Client: The target is a DUF3219 domain-containing protein from Bacillaceae.

Target sequence: MSEQVIINGYTIETESLNERKAPETNQLILELQFKVKHEDYHEVTTLLYKNDFTVEVPTRGIKCNANISNYSTSVTNLYEKDSVGTFKLELIEK

Starting nanobody: QWQLVESGGGLVQAGGSLRLSCTASGFGYRIYDAGWYRQTAGNEREWVAFIDHESRTEYADSVKGRFTISRDNAKNTVYLQMNSLKPEDTAVYYCAADLLPDGIANFYWGQGTPVTVSS

Computed backbone of the complex, before any changes:
């Protein structure tokens, strides 16, 4: 059963979700991994490039404002029409 | 090594135009997706425009119709054409891009180029 992370109203079904605190600032950090189909790539990357998020994790009672601290994608899979890319995303609370 | 380098900033009168450039340098690094952002003193960095690998574009409402993002893949460069500039467009402009050294894109920021629009 996957946990959902909602970013600016966009729902992500995560393969993994970890939370921790930044060591000096105590800011919440969310680390998530999820799959994106080729046809959804533009919508997801447009969302992420805006880099100003309201983030909700209902299963954990989290609601915060956040920015990206890091992300990476598997780009070779995203060129193929039936492929699924993997996004690894790190969000840090403002 | 590699870097994203912005250029083309400067002082311009209101109503004028500027073209900003963002070039990725470093052997093997190629721009995949890219965006432009701007920041004024005391404020958070604001997204301005986005261009994806297939040259599909998106713009912030505040710049639609005035700014155009484009790319030249042969030059590994992304541009921001800024027309009908207003004093409110005064900011340090940053590019950011996913760079493809080994087929896995990682996100990087440039160092910024200042733009001042005088009234």
């Amino acid at each position: 059963m996957s946990e959902q992370v909602i970013i600016n109203g966009y729902t992500i079904e995560t393969e993994s979700l970890n939370e921790r605190k930044a060591p000096e600032t105590n800011q919440l950090i969310l680390e998530l991994q999820f799959k994106v189909k080729h046809e959804d790539y533009h919508e997801v990357t447009t969302l992420l490039y805006k880099n100003d998020f309201t983030v909700e994790v209902p299963t954990r009672g989290i609601k915060c404002n956040a920015n990206i601290s890091n992300y990476s994608t598997s780009v070779t899979n995203l060129y193929e029409k039936d492929s699924v890319g993997t996004f690894k995303l790190e969000l840090i609370e403002k | 090594q590699w870097q994203l380098v912005e250029s083309g900033g400067g002082l311009v009168q209101a109503g004028g135009s500027l073209r900003l450039s963002c070039t990725a340098s470093g052997f093997g690094y190629r721009i995949y997706d890219a965006g432009w952002y701007r920041q004024t003193a005391g404020n958070e960095r604001e997204w301005v425009a986005f261009i994806d690998h297939e040259s599909r574009t998106e713009y912030a409402d505040s710049v639609k119709g005035r700014f155009t993002i484009s790319r030249d893949n042969a030059k590994n460069t992304v541009y921001l054409q800024m027309n009908s500039l207003k004093p409110e467009d005064t900011a340090v402009y940053y590019c950011a891009a996913d760079l493809l050294p080994d087929g896995i894109a990682n996100f990087y920021w440039g160092q910024g180029t200042p733009v001042t629009v005088s009234s």

Consultant: The structures and binding effects here are computed estimates that only experiments could confirm.

Client: Where does the nanobody's F50T variant land relative to the starting design?

Consultant: Far below it in predicted binding. The binder's Phe50, in CDR2, rests against His42, Thr45, Thr46 and Tyr49 on a target helix. With threonine, no reliable complex emerges, probably because such a small, polar side chain cannot cover that surface.

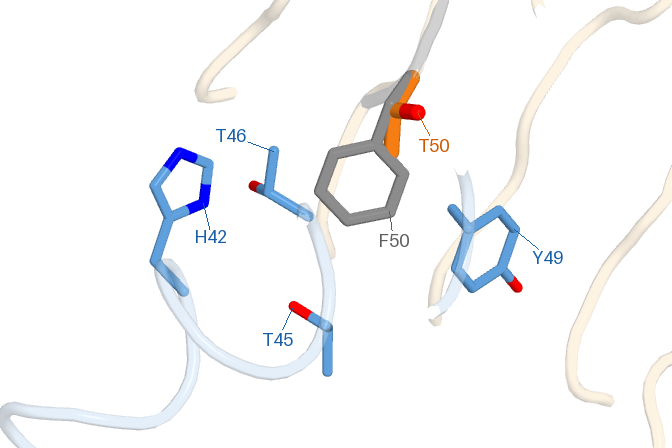
F50T is overlaid on the earlier pose, with the old side chain gray, the new one orange, and target residues His42, Thr45, Thr46 and Tyr49 blue. The close-ups each come from a single predicted structure, whose polar contacts are dashed; the description keeps to bonds found in a majority of the models.

Client: Does G35W+E58Q+L100K weaken or strengthen the binder's grip?

Consultant: It is predicted to weaken it greatly. Binder Gly35 grazes target Tyr49, binder Glu58 hydrogen-bonds to target His42, and binder Leu100 lies against target Val75. The variant has no dependable placement. Crowding by tryptophan, loss of the acid or a charge beside valine could each be responsible.

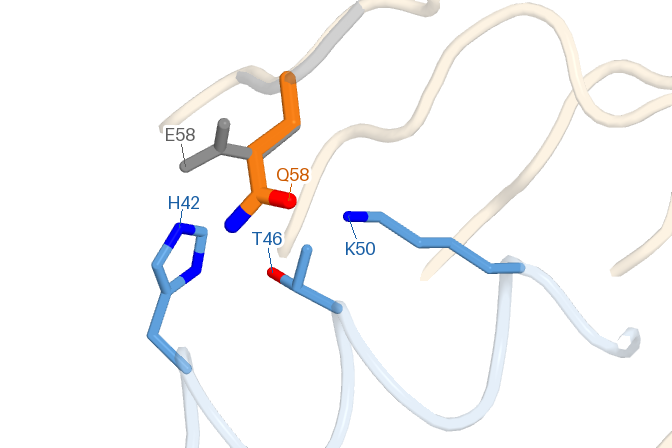
E58Q is overlaid on the earlier pose near target His42, Thr46 and Lys50.

Client: Does Y32V+G35M+A105Y retain less affinity than the starting design?

Consultant: Yes, far less is expected. In CDR1, Tyr32 contacts the target's Tyr41, Val75 and Tyr79, while Ala105 in CDR3 pairs its backbone with target Thr73. The variant removes a ring and enlarges two small residues, and its position becomes too uncertain to show which change matters.

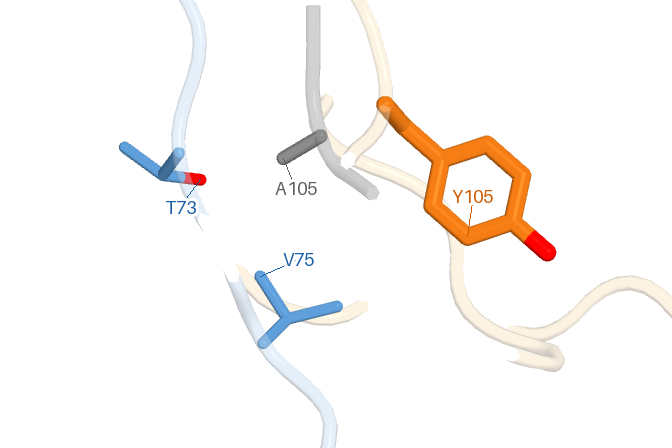
A105Y is shown with target Thr73 and Val75.

Client: Were the binder to carry Y32M+A34I+F50L, how would it fare?

Consultant: Likely far worse, with no convincing modelled complex. The binder loses the rings at 32 and 50, and its Ala34, which only brushes target Tyr49, grows bulkier. Leucine may lack the flat face that suits the target helix, but its effect isn't isolated.

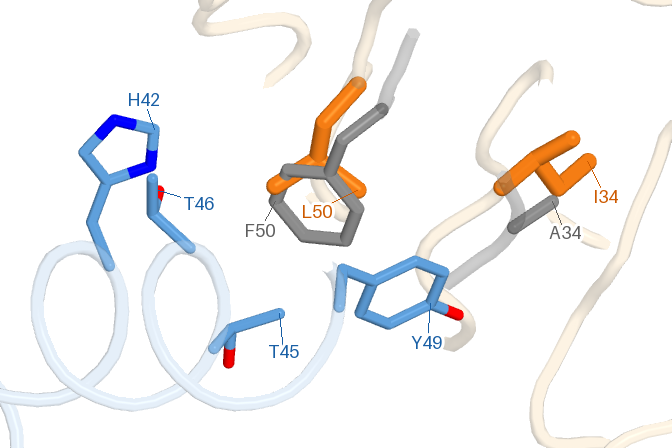
F50L and A34I appear beside target His42, Thr45, Thr46 and Tyr49.

Client: Does Y32A raise, lower or preserve binding?

Consultant: It roughly preserves predicted binding, so the starting design stays. Alanine gives up the ring's packing against target Tyr41 and Val75 and scarcely reaches Tyr79. That suggests the binder's Tyr32 contributes less than its contacts imply, and that the earlier losses owe more to the accompanying edits.

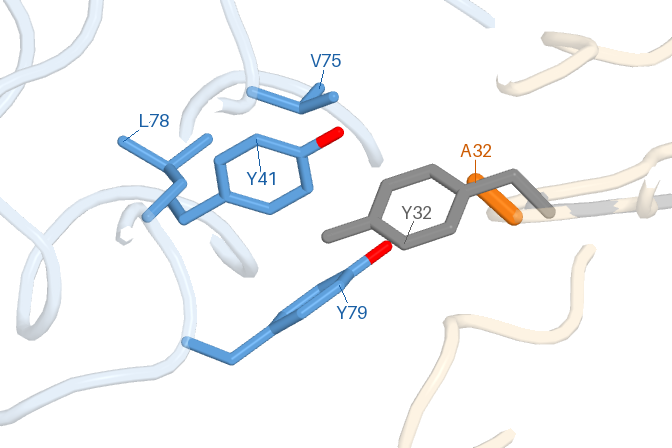
Y32A is shown among target Tyr41, Val75, Leu78 and Tyr79.

Client: Would H53I hurt how the binder sticks?

Consultant: No, the prediction shows no real effect, and the edit isn't kept. His53 in CDR2 both hydrogen-bonds to and leans on target Tyr79. Isoleucine keeps only the packing, while binder Asp52 and Glu54 gain contact with that tyrosine and binder Leu100 reaches target Thr76. These gains may offset the lost bond.

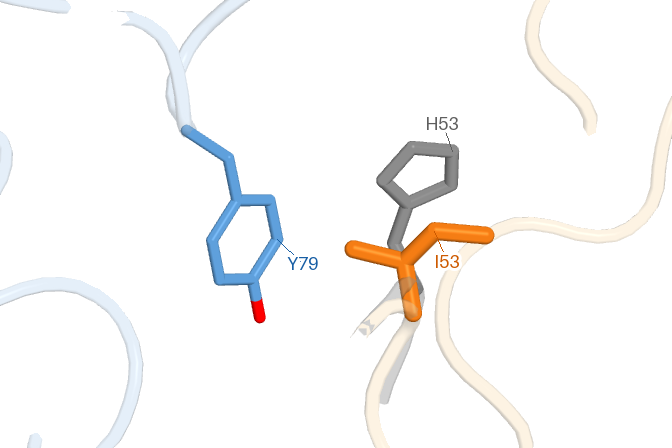
H53I is shown beside target Tyr79.

Client: Where does H53I+D98N+F107Y land relative to the best design so far?

Consultant: Far below it, as computed. In CDR3, Asp98 hydrogen-bonds to target Tyr49 and Tyr71, and Phe107 nestles against both rings. The variant finds no trustworthy placement. Since H53I alone is tolerated, suspicion falls on the new amide at 98, the added hydroxyl at 107, or the combination.

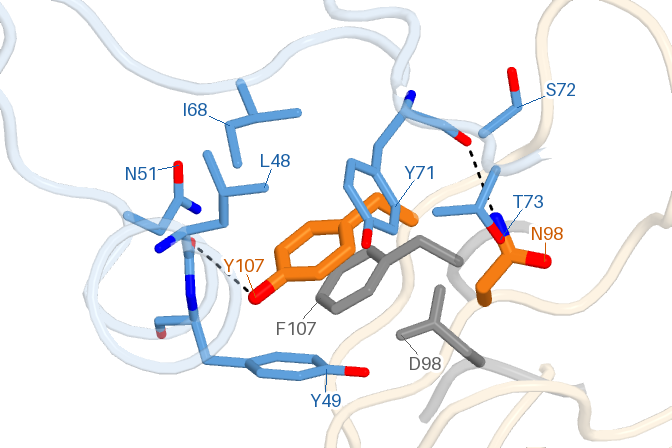
F107Y and D98N appear with target residues including Tyr49, Ile68 and Tyr71.

Client: Does A105T weaken or strengthen the grip?

Consultant: Neither: the predicted grip is essentially unchanged, and the edit isn't adopted. Threonine keeps the backbone pairing with target Thr73 and adds hydrogen bonds to that residue, while binder Leu100 meets target Leu78. However, binder Tyr32 and Asp33 lose their packing against target Tyr79 and Tyr41, respectively. New hydrogen bonds also replace bonds to water, so their net value may be small.

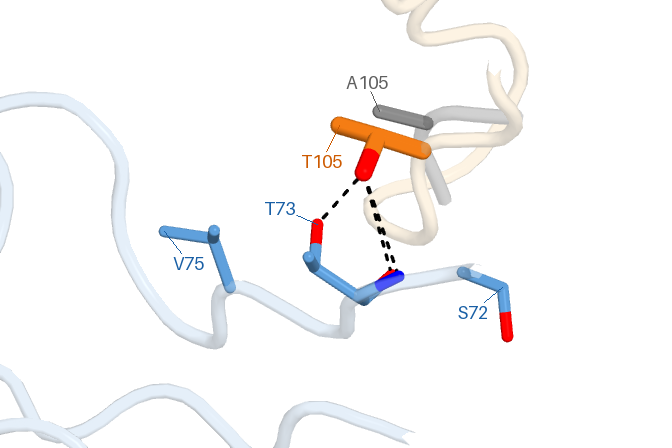
A105T is shown with target Ser72, Thr73 and Val75.

Client: Does Y32F+H53F+P101Y retain less affinity than the best design so far?

Consultant: No, it is predicted to hold more, and all three edits carry forward. The binder's Phe32 keeps target Tyr41 and Val75 but trades Tyr79 for Leu78. Its Phe53 gives up histidine's hydrogen bond to target Tyr79 and settles against Tyr41. Position 101 in CDR3 makes no lasting contact before or after. Nonpolar rings plausibly suit this largely hydrophobic patch, though no single edit can take the credit.

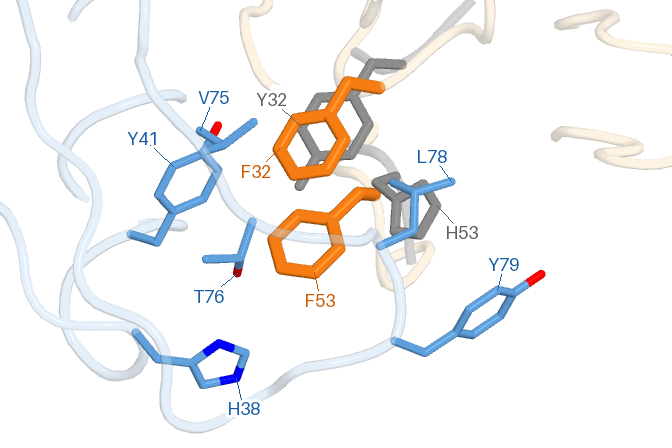
Y32F and H53F appear with target residues including Tyr41, Val75, Leu78 and Tyr79.

Client: Were this new design to carry D33L+A105Y+N106M, how would it fare?

Consultant: Worse, the predictions say. In CDR1, Leu33 still contacts target Tyr49 and reaches Thr45, but cannot make aspartate's hydrogen bond to Tyr41. In CDR3, Tyr105 loses the backbone pairing with target Thr73, and Met106 has no steady partner. Target Val75 also loses its backbone bond to binder Gly103 and its contact with binder Phe32. The bulkier loop may lie less snugly along the target's strand.

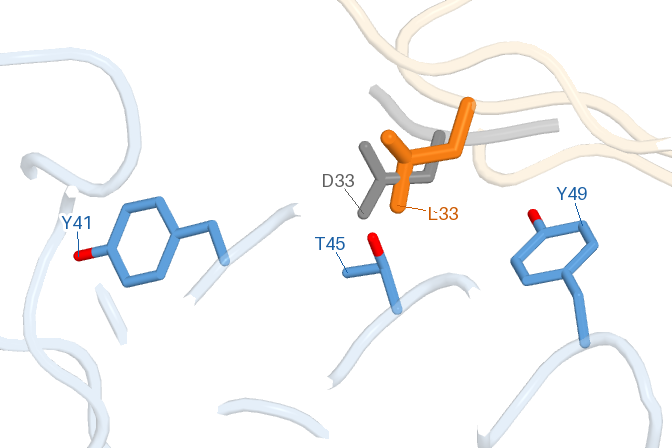
D33L is shown with target Tyr41, Thr45 and Tyr49.

Client: Does F50W raise, lower or preserve binding?

Consultant: It sharply lowers predicted binding. Phenylalanine's fit across the target helix, from His42 to Tyr49, gives way to no credible complex. With both the smaller threonine and the larger tryptophan doing badly as single edits, this site seems to need a particular size and shape.

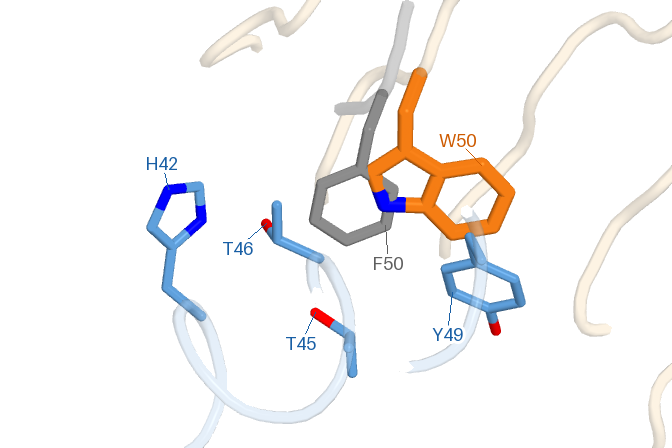
F50W is shown against target His42, Thr45, Thr46 and Tyr49.

Client: Would I31R+A34E+G103I hurt how the binder sticks?

Consultant: Yes, it's predicted to hurt badly, leaving no clear binding arrangement. Beforehand, binder Ile31 has no stable contact, Ala34 skims target Tyr49, and binder Gly103 pairs backbones with target Val75. A charge at 34 might disturb the fold beneath CDR1, or isoleucine might restrict CDR3, but the contacts don't settle it.

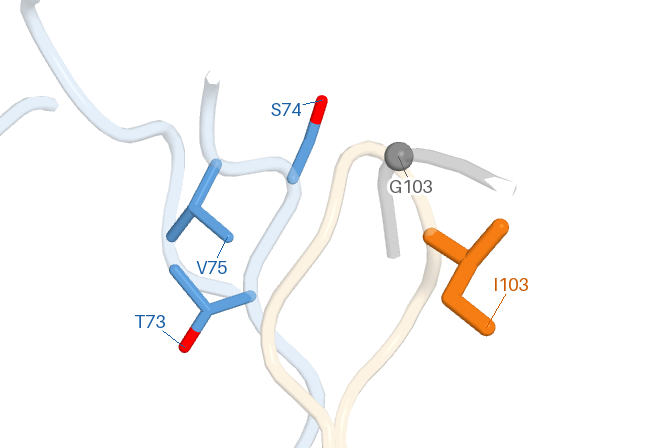
G103I is overlaid on the earlier pose near target Thr73, Ser74 and Val75.

Client: Where does F50Y+D52N+G103I land relative to the best design so far?

Consultant: Below it in predicted binding. The binder's Tyr50 keeps the helix contacts and adds a hydrogen bond to target Thr45. Its Asn52 still hydrogen-bonds to target His42 but loses the packing and the charge. Its Ile103 retains the backbone bond to target Val75, so that pairing doesn't strictly require glycine. With so much intact, the contacts don't clearly explain the decline.

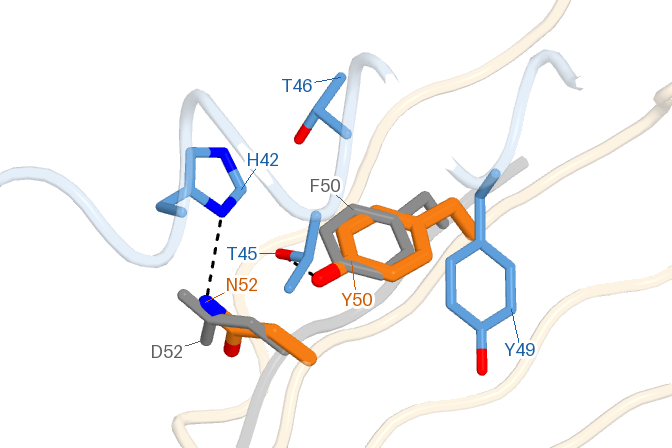
F50Y and D52N appear with target His42, Thr45, Thr46 and Tyr49.

Client: Does I31H+A34L+D52L weaken or strengthen the grip?

Consultant: It weakens the computed grip severely, and the binder cannot be placed reliably. Leucine's side chain cannot reproduce the hydrogen bond from binder Asp52 to target His42. Enlarging binder Ala34 again accompanies a large loss, which hints at limited room, although it is never changed alone.

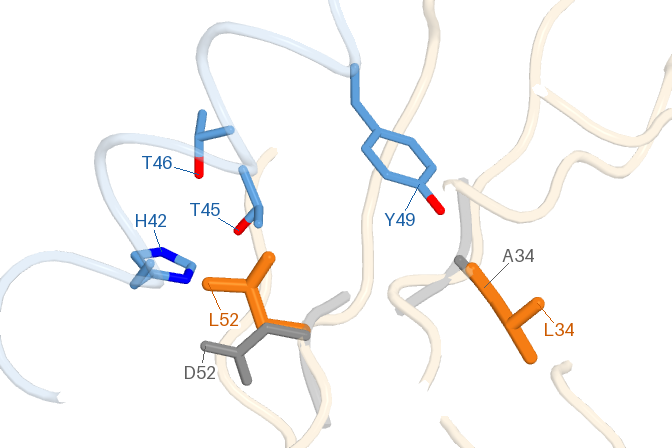
D52L and A34L are overlaid on the earlier pose near target His42, Thr45, Thr46 and Tyr49.

Client: Does I31V+D52E+A96S retain less affinity than the best design so far?

Consultant: Yes, it is expected to retain less. Binder position 31 still lacks a steady contact, and 96 still only grazes target Tyr49. Binder Glu52 keeps the bond to target His42 and, along with binder Glu54, gains contact with target Tyr79. But binder Phe32 loses target Tyr41 and Val75, and binder Phe50 loses target His42. The longer acid may keep its bond at the expense of ring packing nearby.

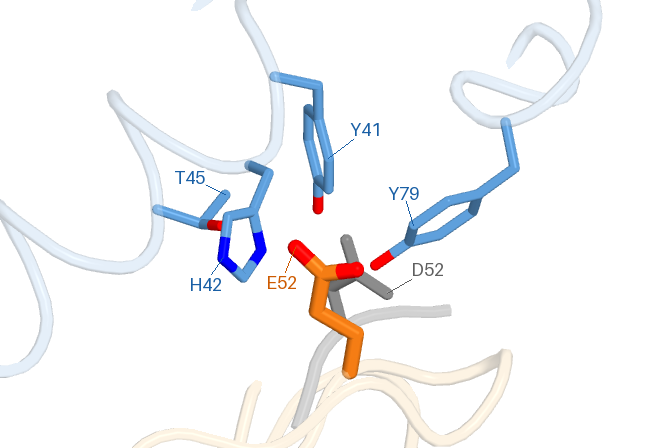
D52E is shown with target Tyr41, His42, Thr45 and Tyr79.

Client: Were the binder to carry D98T, how would it fare?

Consultant: Far better in predicted binding, so the edit is kept. This CDR3 position retains its backbone hydrogen bond to target Tyr49 and its packing against Tyr71. It loses aspartate's side-chain bond and packing with Tyr49, while binder Ile104 gains contact with target Ser74. Shielding a charge from water is costly, so a neutral residue may sit more comfortably beside these rings. Asparagine is neutral too, and its variant does badly, so either threonine's compact, branched shape matters or the edits accompanying D98N cause that loss.

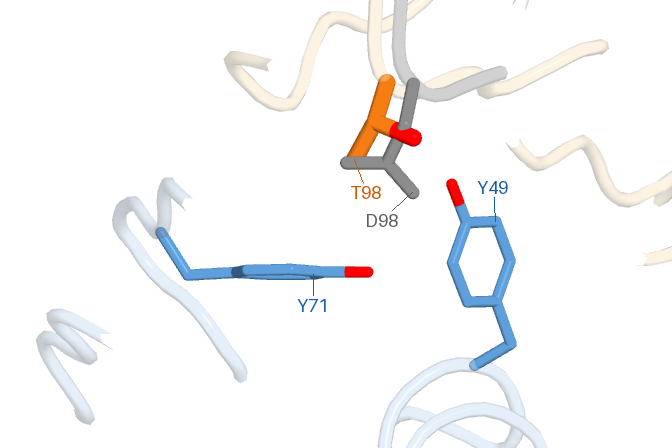
D98T is shown with target Tyr49 and Tyr71.

Client: Which design is best overall?

Consultant: The one carrying Y32F+H53F+D98T+P101Y. It is predicted to bind far better than the starting nanobody, and its interface is modelled with confidence.

Its sequence: QWQLVESGGGLVQAGGSLRLSCTASGFGYRIFDAGWYRQTAGNEREWVAFIDFESRTEYADSVKGRFTISRDNAKNTVYLQMNSLKPEDTAVYYCAATLLYDGIANFYWGQGTPVTVSS

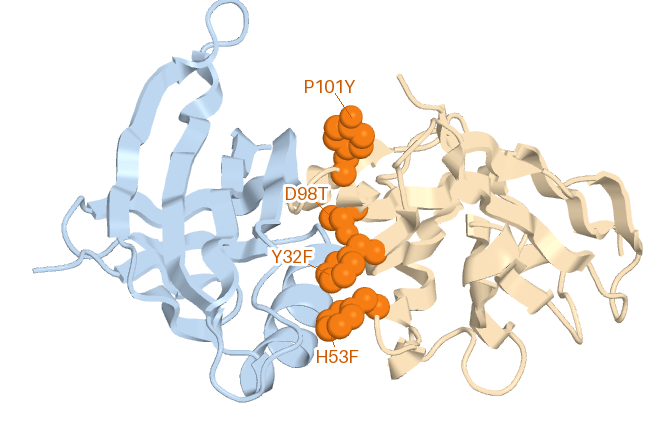
The whole complex shows the target in pale blue and the binder in pale orange, with the Y32F+H53F+D98T+P101Y side chains as orange spheres.

Client: What does this target want from a binder?

Consultant: Against the target helix, the predictions favor phenylalanine at binder position 50, with the binder's Asp52 and Glu58 hydrogen-bonding to target His42. Target Tyr49 is surrounded by the binder's Asp33, Tyr37, Phe50, Thr98 and Phe107. Threonine in place of aspartate at 98 is the clearest single gain.

The target's patch of Tyr41, Val75, Leu78 and Tyr79 appears to suit phenylalanines at binder positions 32 and 53, though they arrive together with P101Y and both positions tolerate a nonaromatic residue. The favored CDR3 pairs the backbones of Gly103, Ala105 and Phe107 with target Val75, Thr73 and Tyr71, respectively.

The predictions argue against making binder position 50 much smaller or larger. More tentatively, since the evidence comes from combined edits, they disfavor bulk at 34, 35 and 105, and replacing the binder's Asp33 or Asp52. They also give no reason to add hydrogen bonds for their own sake: side chains that fit and leave the backbone pairing intact seem to matter more.